A tryptophan sits on a strand of the type I-E CRISPR-associated protein Cas6/Cse3/CasE from Corynebacterium, beside a patch of small and nonpolar side chains. This protein was the target for a 65-residue minibinder. All structures and binding effects described here were computed, and none was measured.

Target sequence: MLLTTITLNRRARGLTRDSQAMHRTIAHALDGRGLWATPTAQSLVVQHTAPIDWGQRLPGIIAHSHTIERRAHQPGTQVEWALIANPTAAIVPPGSPRGTRGKRRALPPEKWNSWVERKLTPALDIHRIDGTALPTAVGKRHGARTIHRRVLFTGLATVADPDALTRLQDTGVGPGKAYGCGLLITQEVTL

Starting binder: MEEKKKKVKKYLKKYKGKTYFGAAHFALEDIENNEDDEIMEELIHLLFILTKDNFAELIEMIESD

Each round edited the best binder so far, the incumbent, and compared the variant with it.

Round 1 made the edit F21Y in the binder's second helix. F21 had packed against target E80, W81, A82, T154, I185 and Q187, with a backbone hydrogen bond to E80. Next to the incumbent, the variant was predicted to bind far worse. No reliable pose emerged. Tyrosine adds only a hydroxyl, so the pocket probably lacked room or a partner for it.

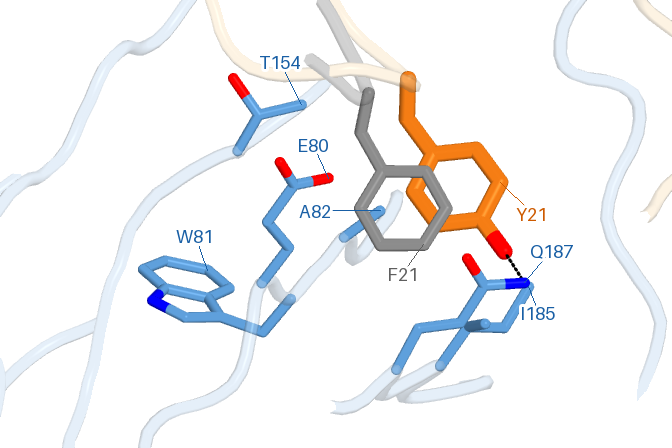
F21Y with target E80, W81, A82, T154, I185 and Q187, showing the old side chain in gray, the new one in orange and target residues in blue. Throughout, dashed lines are the polar contacts of just the one model drawn; the text follows the consensus of the predictions, so the two can differ.

Round 2 tried L28H, further along that helix, where the leucine had rested on target T40. The binder with L28H greatly underperformed the incumbent in the prediction. It could not be placed with confidence, perhaps because a polar ring was a poor substitute for a nonpolar contact.

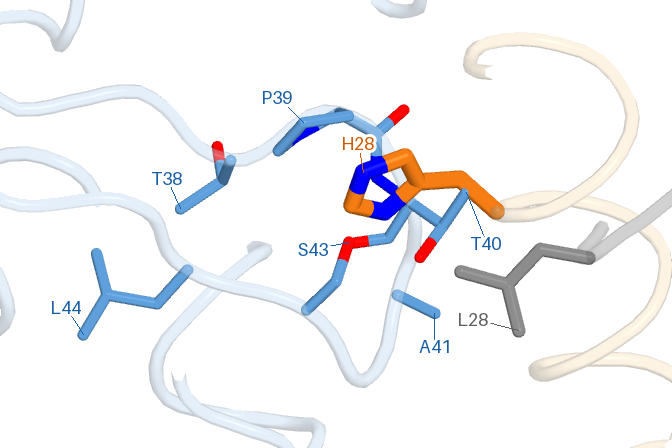
L28H laid onto the earlier pose, near target P39, T40 and A41.

Round 3 tested T19S in a binder loop. T19 had hydrogen-bonded to target T154 and packed against R128, T154 and G155. As a result of the edit, predicted affinity was lost. Serine kept the hydrogen bond but not the packing, which suggested that threonine's methyl group contributed alongside its hydroxyl.

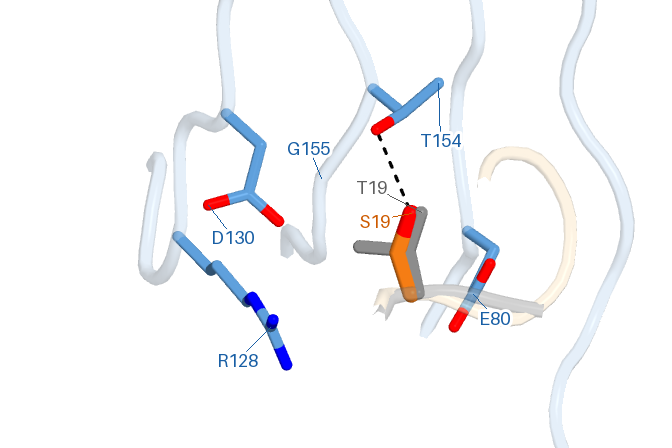
T19S with target R128, T154 and G155.

Round 4 replaced the leucine lying against target T40 again, with L28N. The variant was modelled to bind far worse than the incumbent, and had no trustworthy pose. Asparagine is close to leucine in size, so this result and the histidine together pointed to a need for nonpolar character.

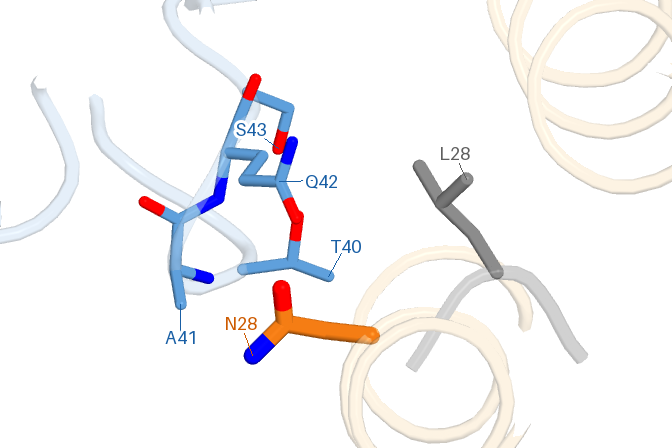
L28N laid onto the earlier pose, near target T40, A41 and Q42.

Round 5 combined D37M in the third helix with F55R in the fourth. D37 had formed a salt bridge with target R10, and F55 had packed against target E80, Q187 and V189. The variant was predicted to underperform the incumbent. M37 only grazed target R10 and Q42, while R55 formed a salt bridge with E80 and still touched V189. Binder F48 also lost its contact with target T5. The new ion pair apparently did not cover the losses, though neither edit could be blamed alone.

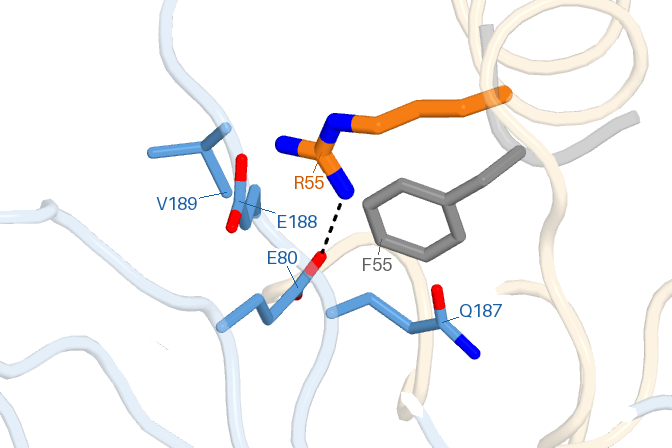
F55R with target E80, Q187 and V189.

Round 6 made E41L in the third helix, where the glutamate had leaned on target H64. With this edit, predicted affinity was gained. L41 packed against target A63, the backbones of binder E32 and E35 gained hydrogen bonds to target R10, and binder F48 reached target H66, although E32 lost its bond to target A41. Leucine plausibly suited the small nonpolar alanine better than a carboxylate did. The E41L variant became the incumbent.

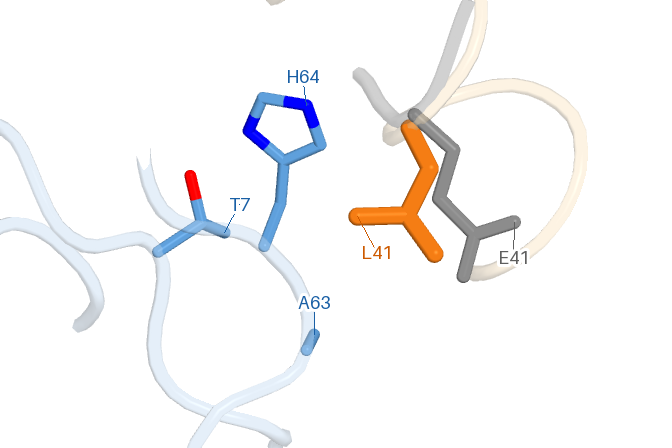
E41L with target T7, A63 and H64.

Round 7 paired G17W with F21W. The backbone of loop residue G17 had hydrogen-bonded to target R128, and F21 had filled the pocket by target W81. Next to the incumbent, the variant was expected to bind far worse. No dependable pose was found. Either large ring could have crowded the interface, and the loop may also have needed glycine's flexibility.

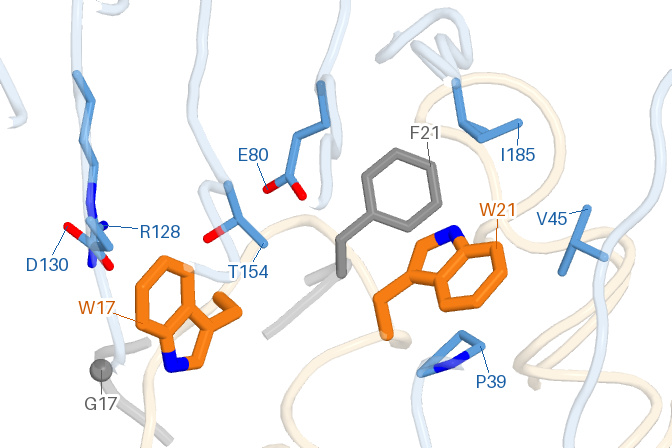
G17W and F21W laid onto the earlier pose, near target E80, R128, T154 and I185.

Round 8 tried F21N, changing the ring that lay among target W81, A82 and I185. The binder with F21N fell far short of the incumbent in the prediction, with no credible pose. A small amide would probably leave the pocket underfilled and bury polar atoms without partners.

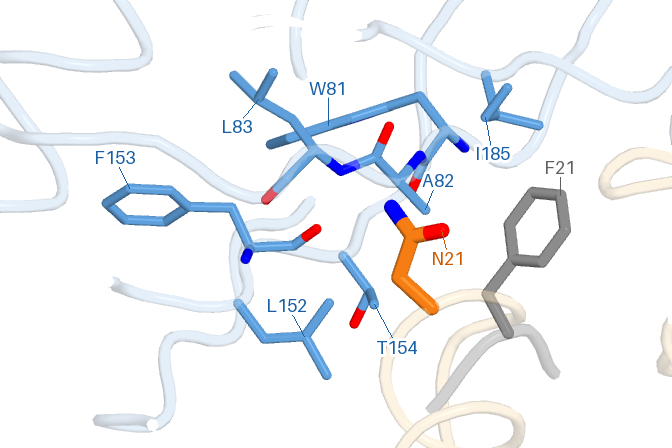
F21N laid onto the earlier pose, near target W81, A82, T154 and I185.

Round 9 tested I44T in the third helix, where the isoleucine had packed against target T7. Predicted affinity was neither gained nor lost to any clear degree. T44 hardly reached T7, and binder F48 left target H66. However, binder H45 gained packing and a hydrogen bond with target H64, and binder E32 recovered its bond to target A41. These shifts may have cancelled out, and the incumbent stayed.

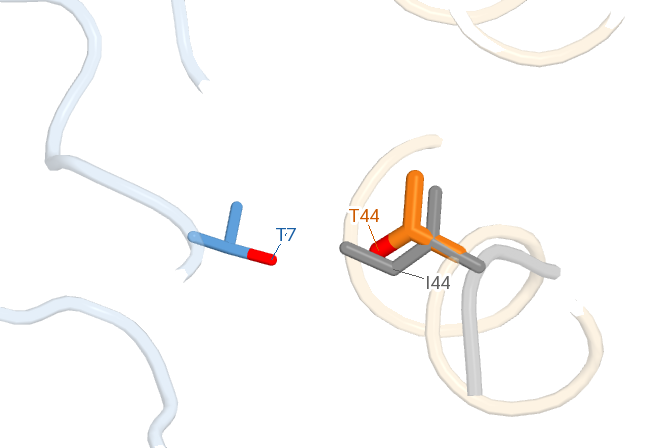
I44T with target T7.

Round 10 combined T19Q and T51S. T19 had nestled against target R128, T154 and G155, and T51, in the third helix, had made a backbone hydrogen bond to target Q187. The variant was computed to bind far worse than the incumbent, and its placement was uncertain. Glutamine may have been too long for threonine's niche, but T51S was never tested separately.

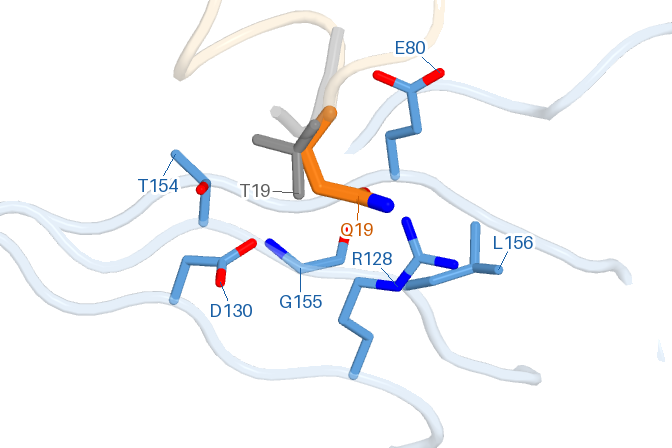
T19Q with target R128, T154 and G155.

Round 11 made E35P in the loop between the second and third helices, whose backbone had hydrogen-bonded to target R10 at this position. The proline variant was predicted to underperform the incumbent by a wide margin. It yielded no reliable pose. Proline restricts backbone angles and has no amide hydrogen, so it may have distorted the link between the two helices.

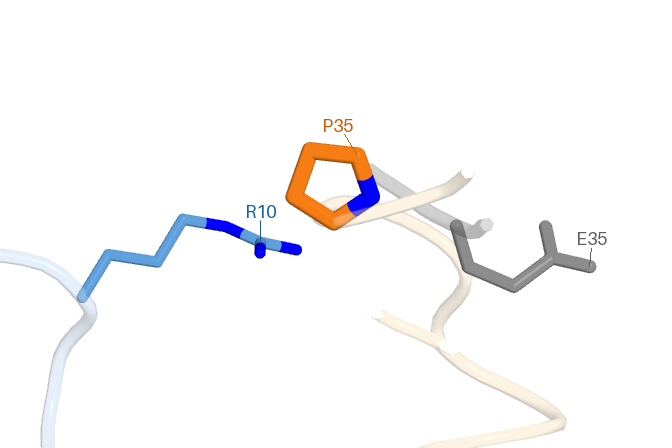
E35P laid onto the earlier pose, near target R10.

Round 12 paired F21D with D37N. F21 had occupied the pocket by target W81, and D37 had packed against target R10 and formed a salt bridge with it. Much predicted affinity was lost. The binder adopted a different pose, in which D21 made no lasting contact and N37 lay against target I68. A charge in the pocket and a broken ion pair could each have contributed.

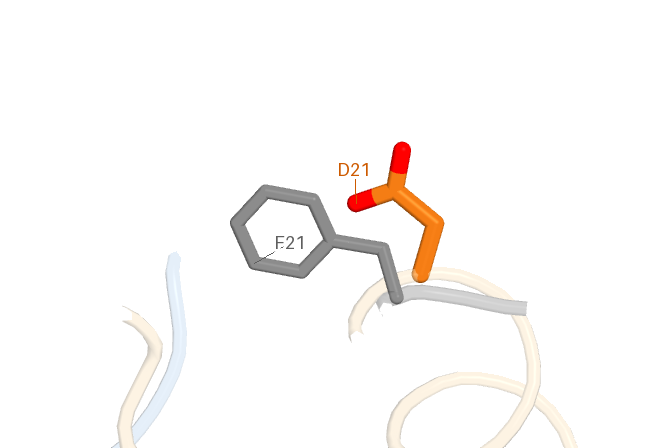
F21D with the old binder laid onto the new pose, and no target residue close enough to be drawn.

Round 13 made E42D and K52Y, both in the third helix. E42 had lacked any persistent target contact, and K52 had only brushed target Q187. Next to the incumbent, the variant was predicted to bind far better. D42 hydrogen-bonded to target H64, while Y52 packed against target T5, V45 and I185 and made a backbone hydrogen bond to Q187. Binder M40 and H45 gained packing on target R10 and H64, respectively, and binder E32 regained its bond to target A41. The links from binder E35 to target R10 and from binder F48 to target H66 disappeared. Two nearly idle positions had become engaged, which probably explained the gain, though their shares were unknown. Both edits joined E41L in the new incumbent.

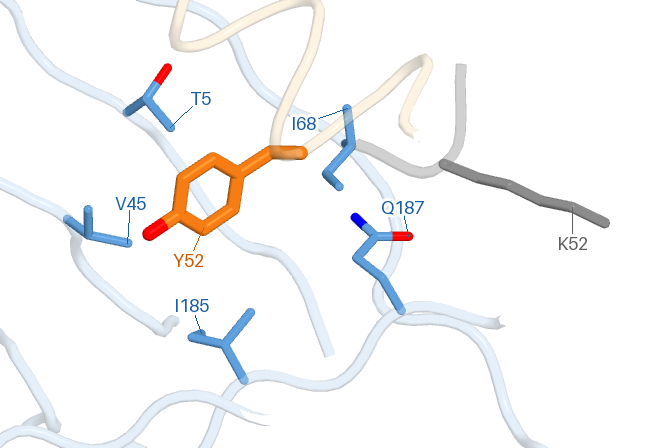
K52Y with the old binder laid onto the new pose, near target T5, V45, I185 and Q187.

Round 14 combined E32K with Y52N. E32, in the second helix, had hydrogen-bonded to target T40 and the backbone of A41 and Q42, while Y52 had covered target T5, V45 and I185. The variant greatly underperformed the incumbent in the modelling, and no convincing pose appeared. The charge reversal, the loss of nonpolar surface, or both could have been responsible.

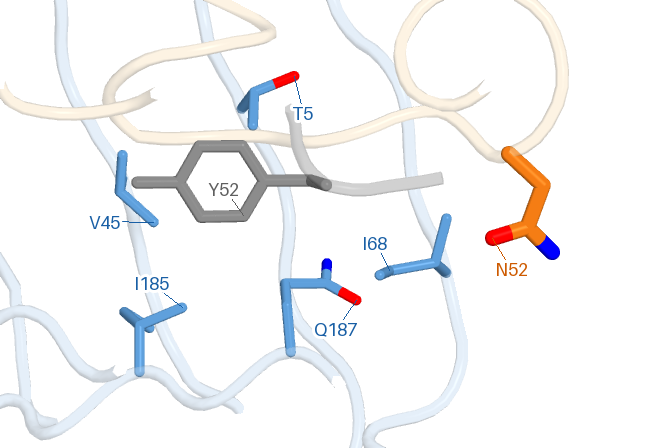
Y52N laid onto the earlier pose, near target T5, V45 and I185.

Round 15 tried F21K with I59T. F21 had sat in the pocket by target W81, and I59, in the fourth helix, had just grazed target V189. As a result of these edits, predicted affinity fell steeply, and the pose was unresolved. Lysine's charge in the pocket was the likelier cause, given the other edits at F21, but it was not isolated.

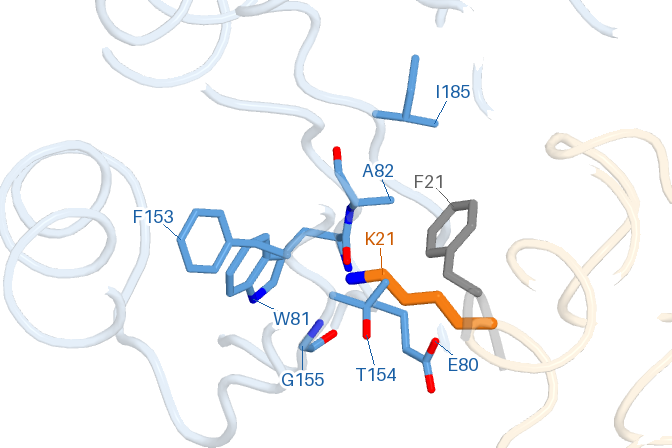
F21K laid onto the earlier pose, near target E80, W81, A82 and I185.

Round 16 tested Y52L, replacing the ring that lay on target T5, V45 and I185. The variant was expected to bind about as well as the incumbent, which was retained. L52 kept the packing on T5 and the backbone bond to target Q187, but no longer reached V45 or I185. A smaller nonpolar side chain therefore seemed sufficient.

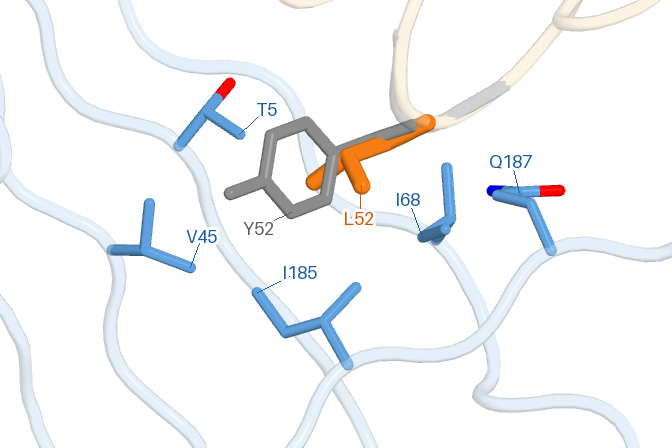
Y52L with target T5, V45, I185 and Q187.

Round 17 made E32S, at the glutamate that had hydrogen-bonded to target T40, A41 and Q42. The binder with E32S roughly matched the incumbent in the prediction and did not displace it. S32 only skimmed T40 and Q42, and binder M40 lost its packing on target R10. The contacts did not explain this tolerance, although surface hydrogen bonds often add little because water can replace them.

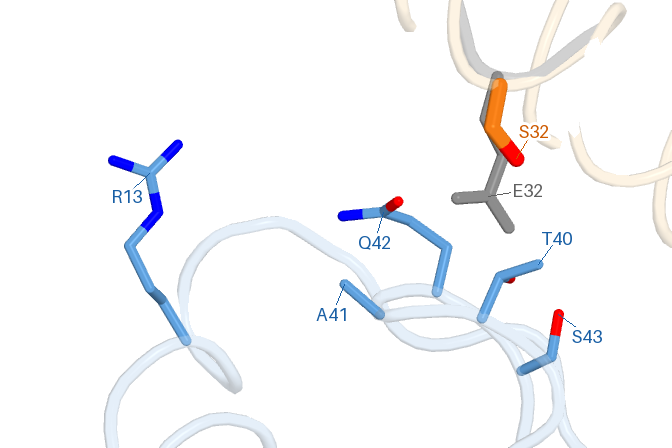
E32S with target T40, A41 and Q42.

Round 18 tried L41K, where the leucine had by then packed against target T7 and A63. Predicted affinity was essentially unchanged, and the incumbent stayed. K41 kept both contacts, while binder M40 lost its packing on target R10. Lysine's hydrocarbon stem probably stood in for leucine, with its charge pointing toward solvent.

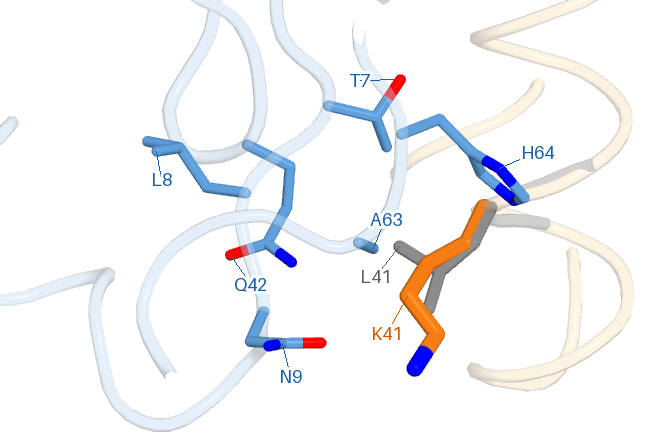
L41K with target T7, A63 and H64.

The best design overall was the round 13 variant, carrying E41L, E42D and K52Y. It had a confidently modelled interface and was predicted to bind far better than the starting binder.

Final binder: MEEKKKKVKKYLKKYKGKTYFGAAHFALEDIENNEDDEIMLDLIHLLFILTYDNFAELIEMIESD

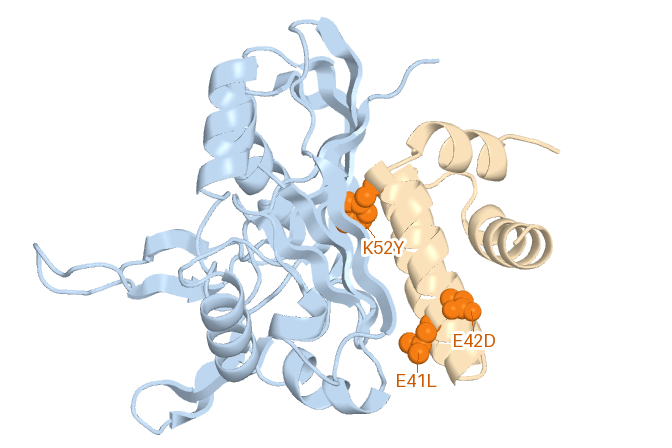
The final complex, with the target in pale blue, the binder in pale orange and side chains that differ from the start as orange spheres.

For this target, the predictions favored phenylalanine at binder position 21, in the pocket around target W81, A82 and I185. Every variant that put a larger, polar or charged residue there fared far worse. They also favored leucine at binder 28 against target T40, and threonine at binder 19 for both packing and hydrogen bonding at target T154. Along the third helix, the preferred side chains were leucine or lysine at 41 near target A63, and tyrosine or leucine at 52 over target T5, accompanied by aspartate at 42 facing target H64.

Binder G17, D37 and F55 appeared worth keeping, although they were changed only in paired edits. Positions 32 and 44 tolerated serine and threonine, respectively. The predictions argued against polar residues at binder 28, proline at 35 and any replacement tried for F21.